How does a binder grip a surface that is both charged and greasy? The target, a carrier domain-containing protein from Candidatus Woesebacteria (possibly just one domain of it), mixes acidic and hydrophobic side chains across its helices and loops. A partner must cover the nonpolar patches without stranding charges away from water.

Target sequence: MDETLNINKIKELLASQIGVEPEDIDEEDFFTEDLHMTPTDLTDFTNVLEKEGFNTAKVDFTEIETVGDLIEALFQHEELK

Starting nanobody: QVQLQESGGGLVQAGGSLRLSCAASGSISSFVLLGWYRQAPGKQRELVAVIVRRRIGYADSVKGRFTISRDNAKNTVYLQMDSLRPEDTAVYYCNAVKFSPHGEEYWGQGTQVTVSS

Folding the sequences together gives this model.
């Protein structure tokens, strides 16, 4: 199985949730200031991601500000020291 | 269109080391994900190591033996493979994913690593 993180799917799901085109979402967009998402919107989006098969166990929107932060959290591998 | 080209594969005895390189034809600083996958004969392709923004991840089977790194100035991703085992024998593929404007995924052609016992 291909374990590659599917960026296009994440962009499509988020774009659908907030009513924009996937191409309008940038990695550095803030969920609140740039995408105008409320805490309820963010919770709803987490449920959408889980339904589509993403592992959201480590997603904490109190620590996630930008779309890029979410991408990083969804792909949760630890650095070796 | 970004092209990825792996190099550094070859035949090595168990316990040995190899360093794989993945040279990109364009800037790698714009990619949200840079990684290495491998596929052994008769098996599914599996993730080996990955850089996602500021985080690095490894498959459990290679932790402590493999190290992924990047050199943005040279547009190159590396995989340092130490303490190689026969089960590391596979074709290793470089992978990169852009975020904007489209989430496009790029793959290299692969480089063969063969570890003899």
């Amino acid at each position: 199985m291909d374990e590659t993180l599917n960026i296009n799917k994440i962009k499509e799901l988020l774009a659908s949730q907030i009513g924009v085109e996937p191409e309008d979402i940038d990695e550095e967009d803030f969920f609140t200031e740039d995408l105008h998402m409320t805490p309820t919107d963010l919770t709803d989006f987490t449920n959408v991601l889980e339904k589509e098969g993403f592992n959201t166990a480590k997603v904490d929107f109190t620590e996630i500000e930008t779309v890029g932060d979410l991408i990083e959290a969804l792909f949760q591998h630890e650095e070796l020291k | 269109q970004v092209q990825l080209q792996e190099s550094g594969g070859g035949l090595v005895q168990a316990g040995g080391s190899l360093r794989l390189s993945c040279a990109a034809s364009g800037s790698i600083s714009s990619f949200v994900l840079l990684g290495w996958y491998r596929q052994a004969p008769g098996k599914q392709r599996e993730l080996v190591a990955v850089i996602v923004r500021r985080r690095i991840g490894y498959a459990d089977s290679v932790k402590g033996r493999f190290t992924i790194s990047r050199d943005n100035a040279k547009n190159t991703v590396y995989l340092q493979m130490d303490s190689l085992r026969p089960e590391d024998t596979a074709v290793y593929y470089c992978n990169a994913v852009k975020f904007s404007p489209h989430g496009e995924e790029y793959w290299g052609q692969g480089t063969q690593v063969t570890v003899s016992s």

Numbering runs sequentially along each chain, not by an antibody scheme. All structures and outcomes here are computed predictions, not measurements. Each design modifies the best so far, called the baseline.

## Isoleucine at 50

What does V to I at position 50, in the nanobody's CDR2, do? Predicted affinity is lower. The valine rests against target F75, whereas the variant has no reliable pose. The extra carbon may crowd that contact.

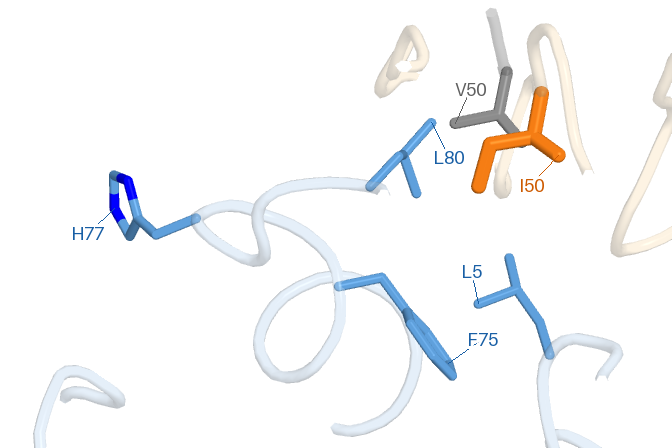
V to I at position 50 near target F75 and L80, with the old side chain gray, the new one orange and target residues blue. Here and below, any dashes link polar atoms that lie close in one sampled model; the text goes by what most predictions agree on, which may be fewer bonds.

## Asparagine at 50

How about V to N at position 50? This also lowers predicted affinity. No dependable pose emerges, and a polar amide is plausibly a poorer partner than valine for the ring of target F75.

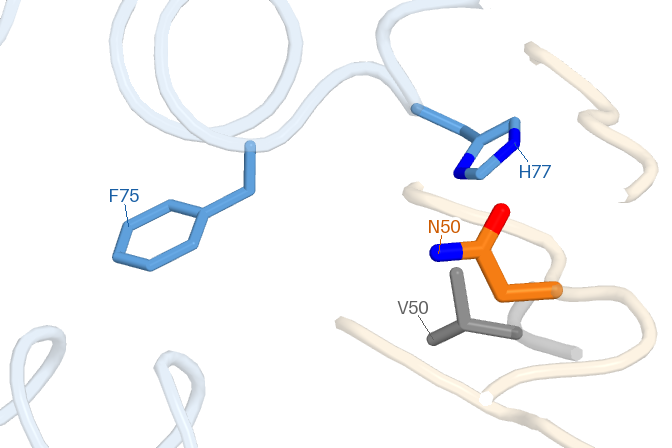
V to N at position 50, with target F75 and H77.

## Threonine at 97

What follows from V to T at position 97, in CDR3? Predicted affinity rises, and this becomes the baseline. Threonine keeps valine's shape and its contact with target I7, while binder R55 newly touches target F75. The hydroxyl has no evident partner, so the contacts leave the gain largely unexplained.

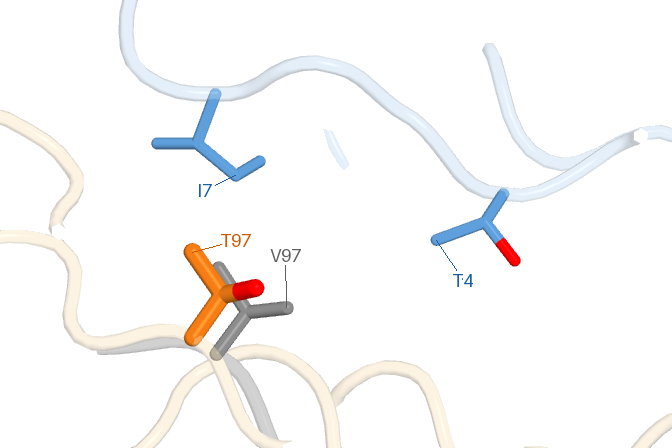
V to T at position 97, with target T4 and I7.

## Isoleucine at 103

What happens with G to I at position 103, in CDR3? Predicted affinity falls sharply. Glycine only grazes target I7, N8 and K11, and the variant cannot be placed with confidence. In this setting, the loop may need glycine's flexibility or small size.

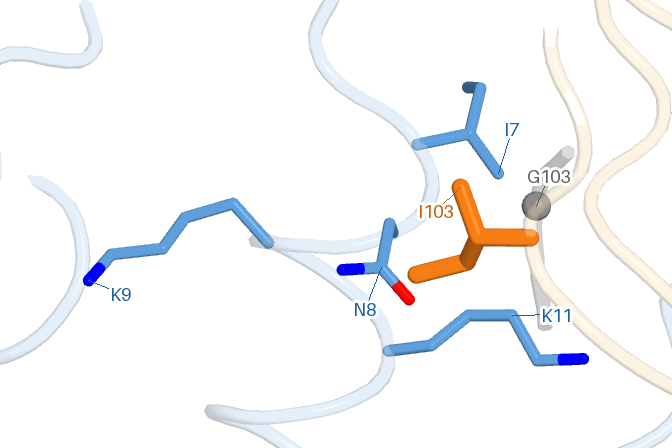
G to I at position 103, laid onto the baseline pose, with target I7, N8 and K11.

## Positions 99 and 100

Suppose CDR3 takes F to N at position 99 and S to Y at position 100? Predicted affinity is far lower, and the pose becomes uncertain. Binder F99 ordinarily nestles among target I7, K11, I25, D26, E27, V67 and I71, while S100 only brushes the surface. Losing the ring is the likelier cause, but the substitutions are not separated.

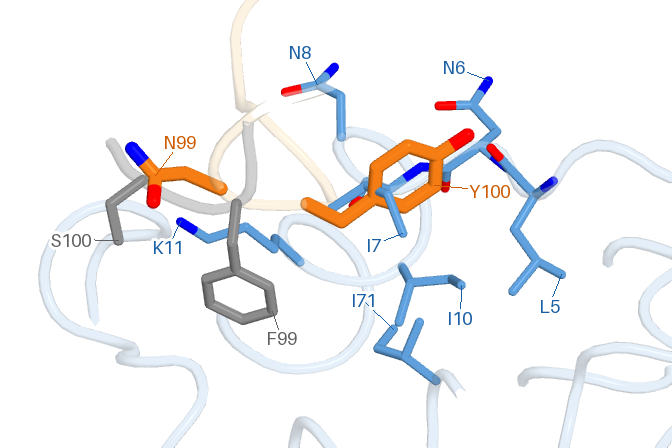
F to N at position 99 and S to Y at position 100, laid onto the baseline pose, with target I7, K11 and I71.

## Positions 32 and 53

What comes of V to E at position 32, in CDR1, with R to K at position 53, in CDR2? The pair has much lower predicted affinity and no trustworthy pose. Binder V32 touches target I7, and binder R53 forms salt bridges with target E27, E28 and D69. Glutamate brings negative charge to an acidic surface, and lysine has fewer hydrogen-bond donors than arginine. Either could be responsible.

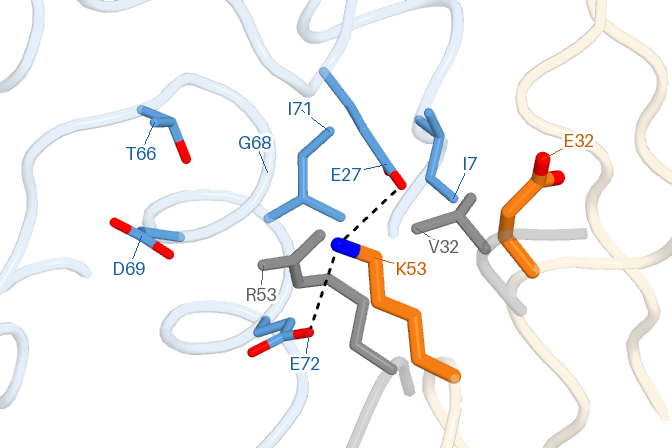
V to E at position 32 and R to K at position 53, with target I7, E27, D69 and E72.

## Isoleucine at 32

Where does V to I at position 32 lead? Predicted affinity drops steeply. Valine's contact with target I7 gives way to an unresolved pose, perhaps because this arrangement has little room to spare.

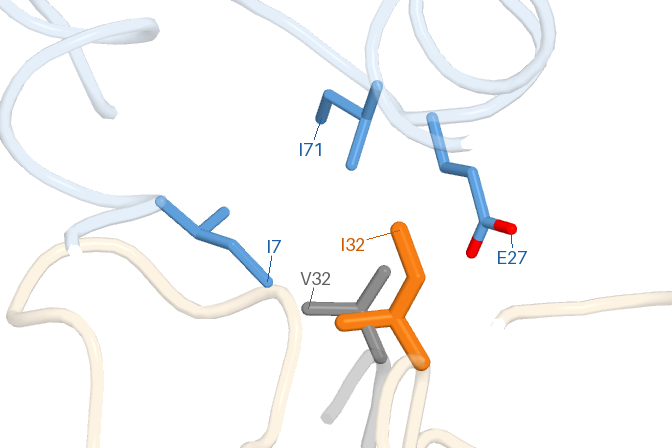
V to I at position 32, with target I7, E27 and I71.

## Threonine at 32

And V to T at position 32? Again predicted affinity is much lower, with no reliable pose. Threonine is about valine's size, so polarity next to target I7 is the more plausible problem.

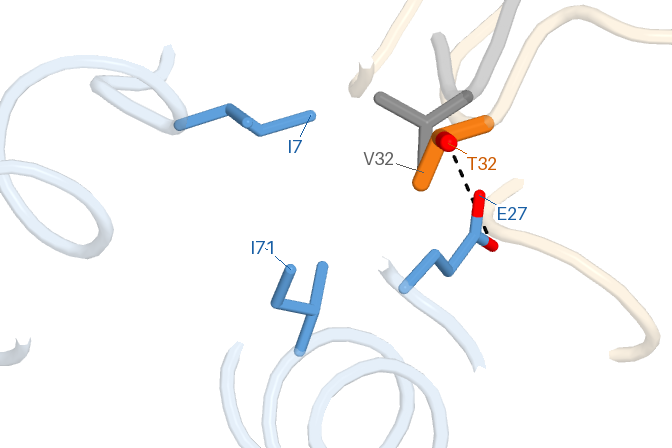
V to T at position 32, with target I7, E27 and I71.

## Glutamine at 53

How does R to Q at position 53 fare? The loss in predicted affinity is large, and the placement is uncertain. Besides its salt bridges, the arginine hydrogen-bonds to the backbone of target G68 and lies against E72. Neutral, shorter glutamine presumably cannot serve this acidic cluster.

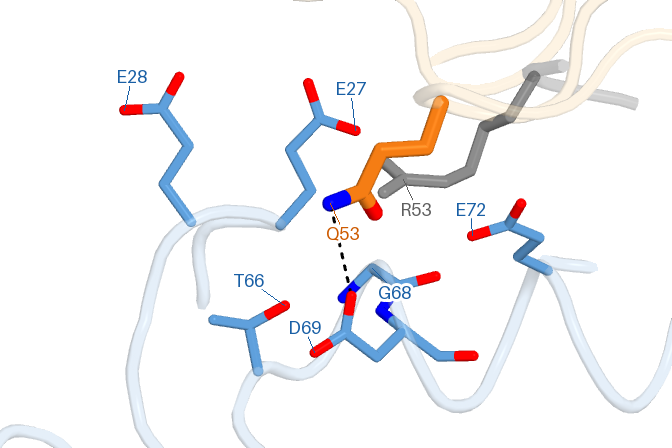
R to Q at position 53, with target E27, E28, G68, D69 and E72.

## Positions 55 and 103

What about R to F at position 55, in CDR2, with G to I at position 103? Predicted affinity is higher, and both substitutions enter the baseline.

The arginine contacts target E72 and F75 and forms a salt bridge with E79. Phenylalanine instead lies against target F75 and Q76, while binder I103 packs on target N8 and K11. The pose shifts: binder V32 reaches target I71, and binder L33 trades target L5 for E3 and F75. Binder V50 leaves target F75, and binder Y37 loses its hydrogen bond to target T4.

Since I103 alone lowers predicted affinity, F55 appears to make it acceptable, perhaps by reseating the nanobody. Whether I103 adds anything is unknown.

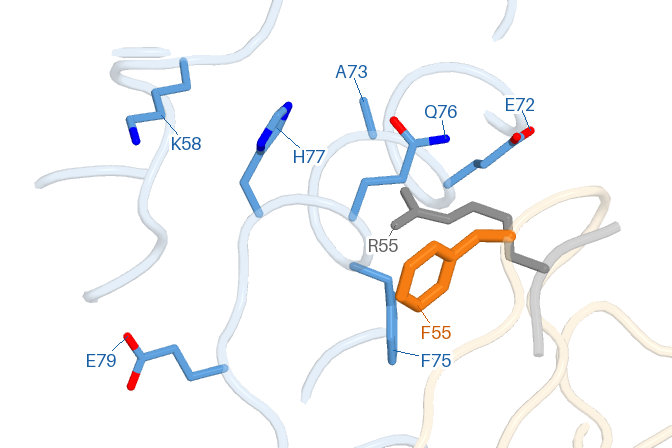
R to F at position 55, with target E72, F75, Q76 and E79.

## Tyrosine at 103

Does I to Y at position 103 make a difference? Predicted affinity is about the same, so the baseline stands. Tyrosine keeps target N8 and exchanges K11 for I7, which may offset losses elsewhere: binder L33 leaves target E3, and binder T97 loses its packing and hydrogen bond with target T4.

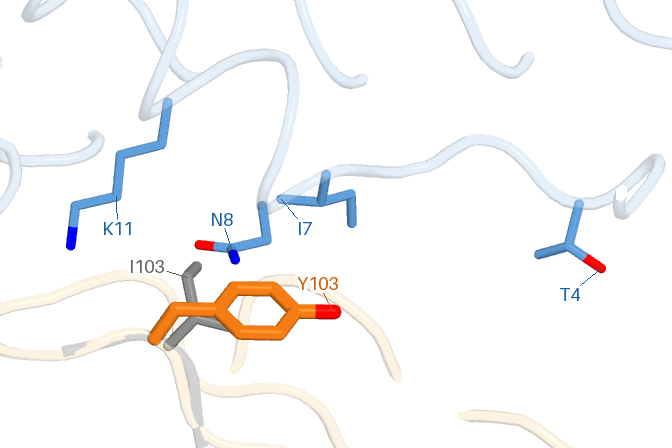
I to Y at position 103, with target T4, I7, N8 and K11.

## Valine at 103

What of I to V at position 103? Predicted affinity hardly moves, and isoleucine stays. Valine also touches target I7 and N8 in place of N8 and K11. In the shifted pose, this position seems tolerant of size.

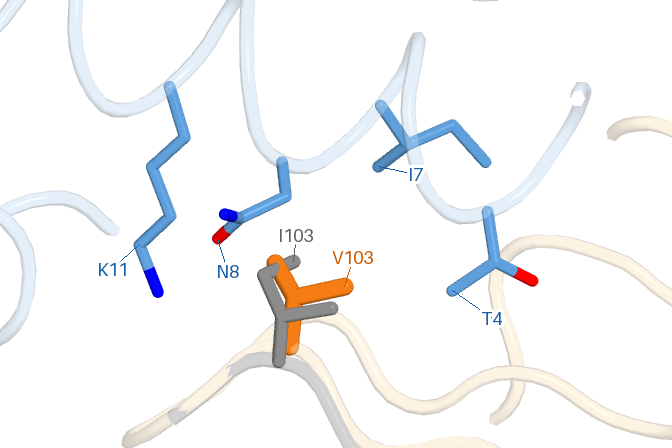
I to V at position 103, with target I7, N8 and K11.

## Position 32 revisited

What does V to I at position 32 do in the current baseline? It raises predicted affinity and is carried forward. Valine touches target I7, E27 and I71, but isoleucine only E27 and I71, so no new partner explains the gain. The shifted pose may offer room that the earlier one lacks.

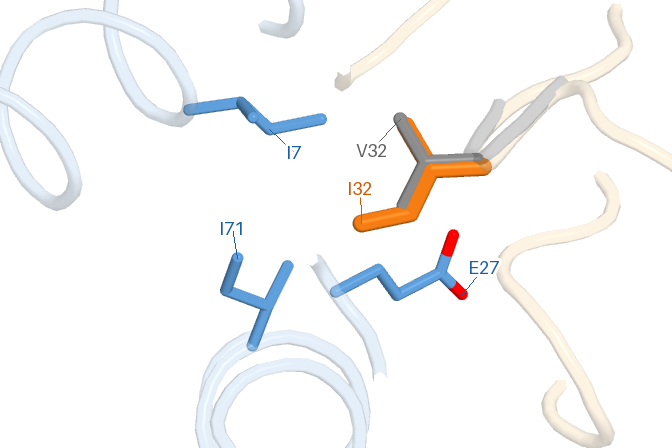
V to I at position 32, with target I7, E27 and I71.

## Positions 53 and 99

What results from R to Y at position 53 plus F to D at position 99? Predicted affinity is far lower, with no credible pose. One substitution removes the charge that pairs with target E27, E28, D69 and E72. The other swaps the ring near target I7, V67 and I71 for a carboxylate. Both could hurt, and their shares are unknown.

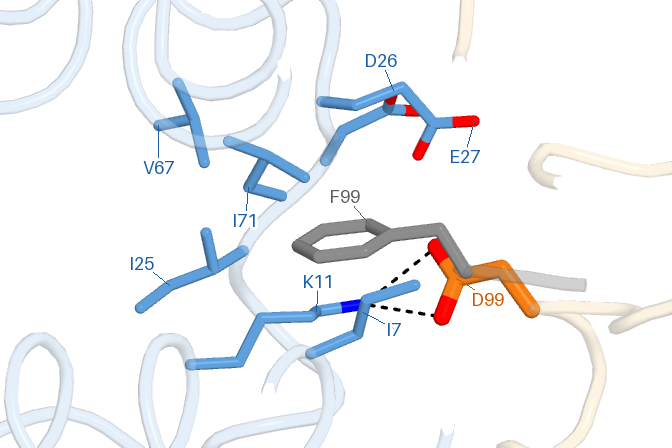
F to D at position 99, with target I7, D26, E27, V67 and I71.

## Glutamine at 99

What happens with F to Q at position 99 alone? Predicted affinity declines steeply. Glutamine keeps the backbone hydrogen bond to target K11 and adds hydrogen bonds to D26 and the E27 backbone, but abandons I7, I25, V67 and I71. Binder I32 picks up target I7, while binder R53 loses its salt bridge to target E28 and binder P101 its bond to target K11. Polar contacts apparently cannot replace hydrophobic burial here.

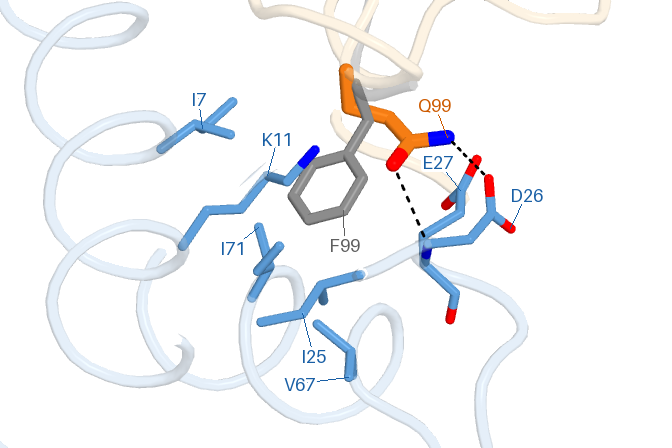
F to Q at position 99, with target I7, I25, D26, E27, V67 and I71.

## Positions 32 and 57

How do I to M at position 32 and G to V at position 57, in CDR2, fare together? Predicted affinity is much lower. Methionine adds target I7 to E27 and I71, and valine packs on target L80, which glycine only grazes. However, binder R53 loses its hydrogen bond to target G68, and binder F55 leaves target F75. Either substitution might displace CDR2.

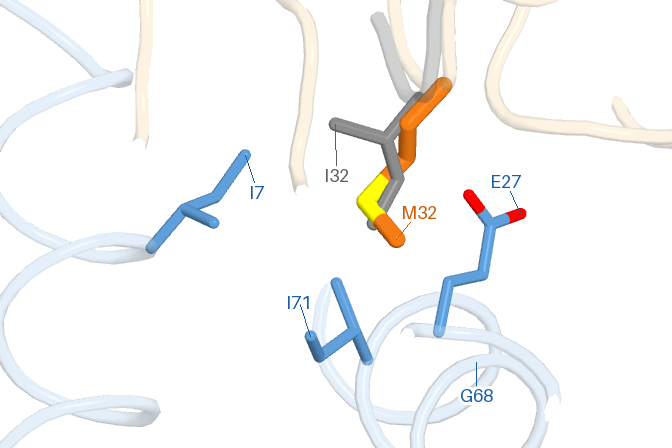
I to M at position 32, with target I7, E27, G68 and I71.

## Arginine at 55

What does F to R at position 55, restoring the original residue, do? It greatly lowers predicted affinity. Arginine touches target E72 instead of F75 and Q76. Binder R54 gains a backbone hydrogen bond to target E72, but binder L33 leaves target F75 and binder E105 loses its hydrogen bond to target T4. This single substitution supports a real role for the aromatic ring in the modelled interface.

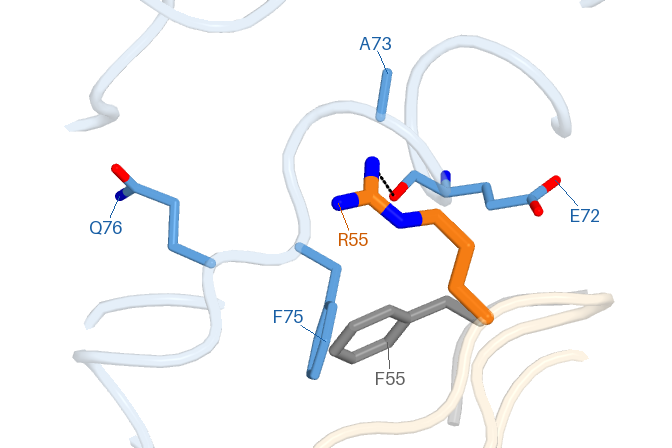
F to R at position 55, with target E72, F75 and Q76.

## What this target favors

The best design carries I32, F55, T97 and I103. Its modelled interface is confident, and its predicted affinity is far higher than the starting nanobody's.

Final sequence: QVQLQESGGGLVQAGGSLRLSCAASGSISSFILLGWYRQAPGKQRELVAVIVRRFIGYADSVKGRFTISRDNAKNTVYLQMDSLRPEDTAVYYCNATKFSPHIEEYWGQGTQVTVSS

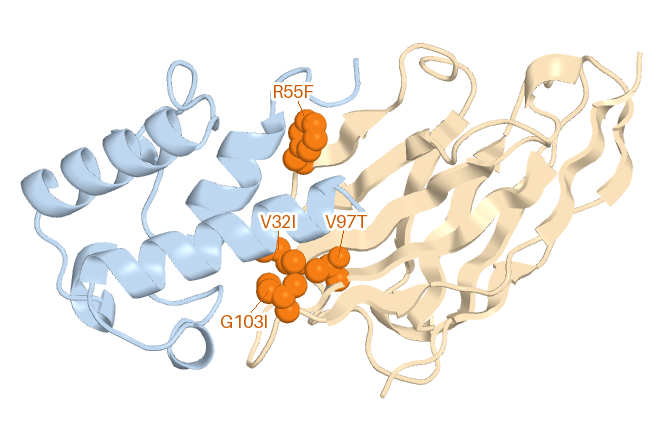
The final complex, with the target pale blue, the binder pale orange and side chains that differ from the start as orange spheres.

The predictions favor a positive charge flanked by aromatic rings. Binder R53 serves target E27, E28, D69 and E72, with support from binder R54. Binder F99 covers the hydrophobic patch of target I7, I25, V67 and I71, and binder F55 joins L33 and V52 around target F75.

Binder position 32 prefers a branched hydrophobic residue, with isoleucine favored only after the pose shifts. Position 97 favors threonine, which ends up hydrogen-bonded to target T4. With F55 present, position 103 accepts isoleucine, valine or tyrosine.

The predictions argue against polar residues at binder positions 32 and 99, replacing R53, restoring R55 in the final design and, at least in the starting pose, changing V50. A substitution's predicted value depends on the sequence around it, so it is worth reassessing whenever the pose moves.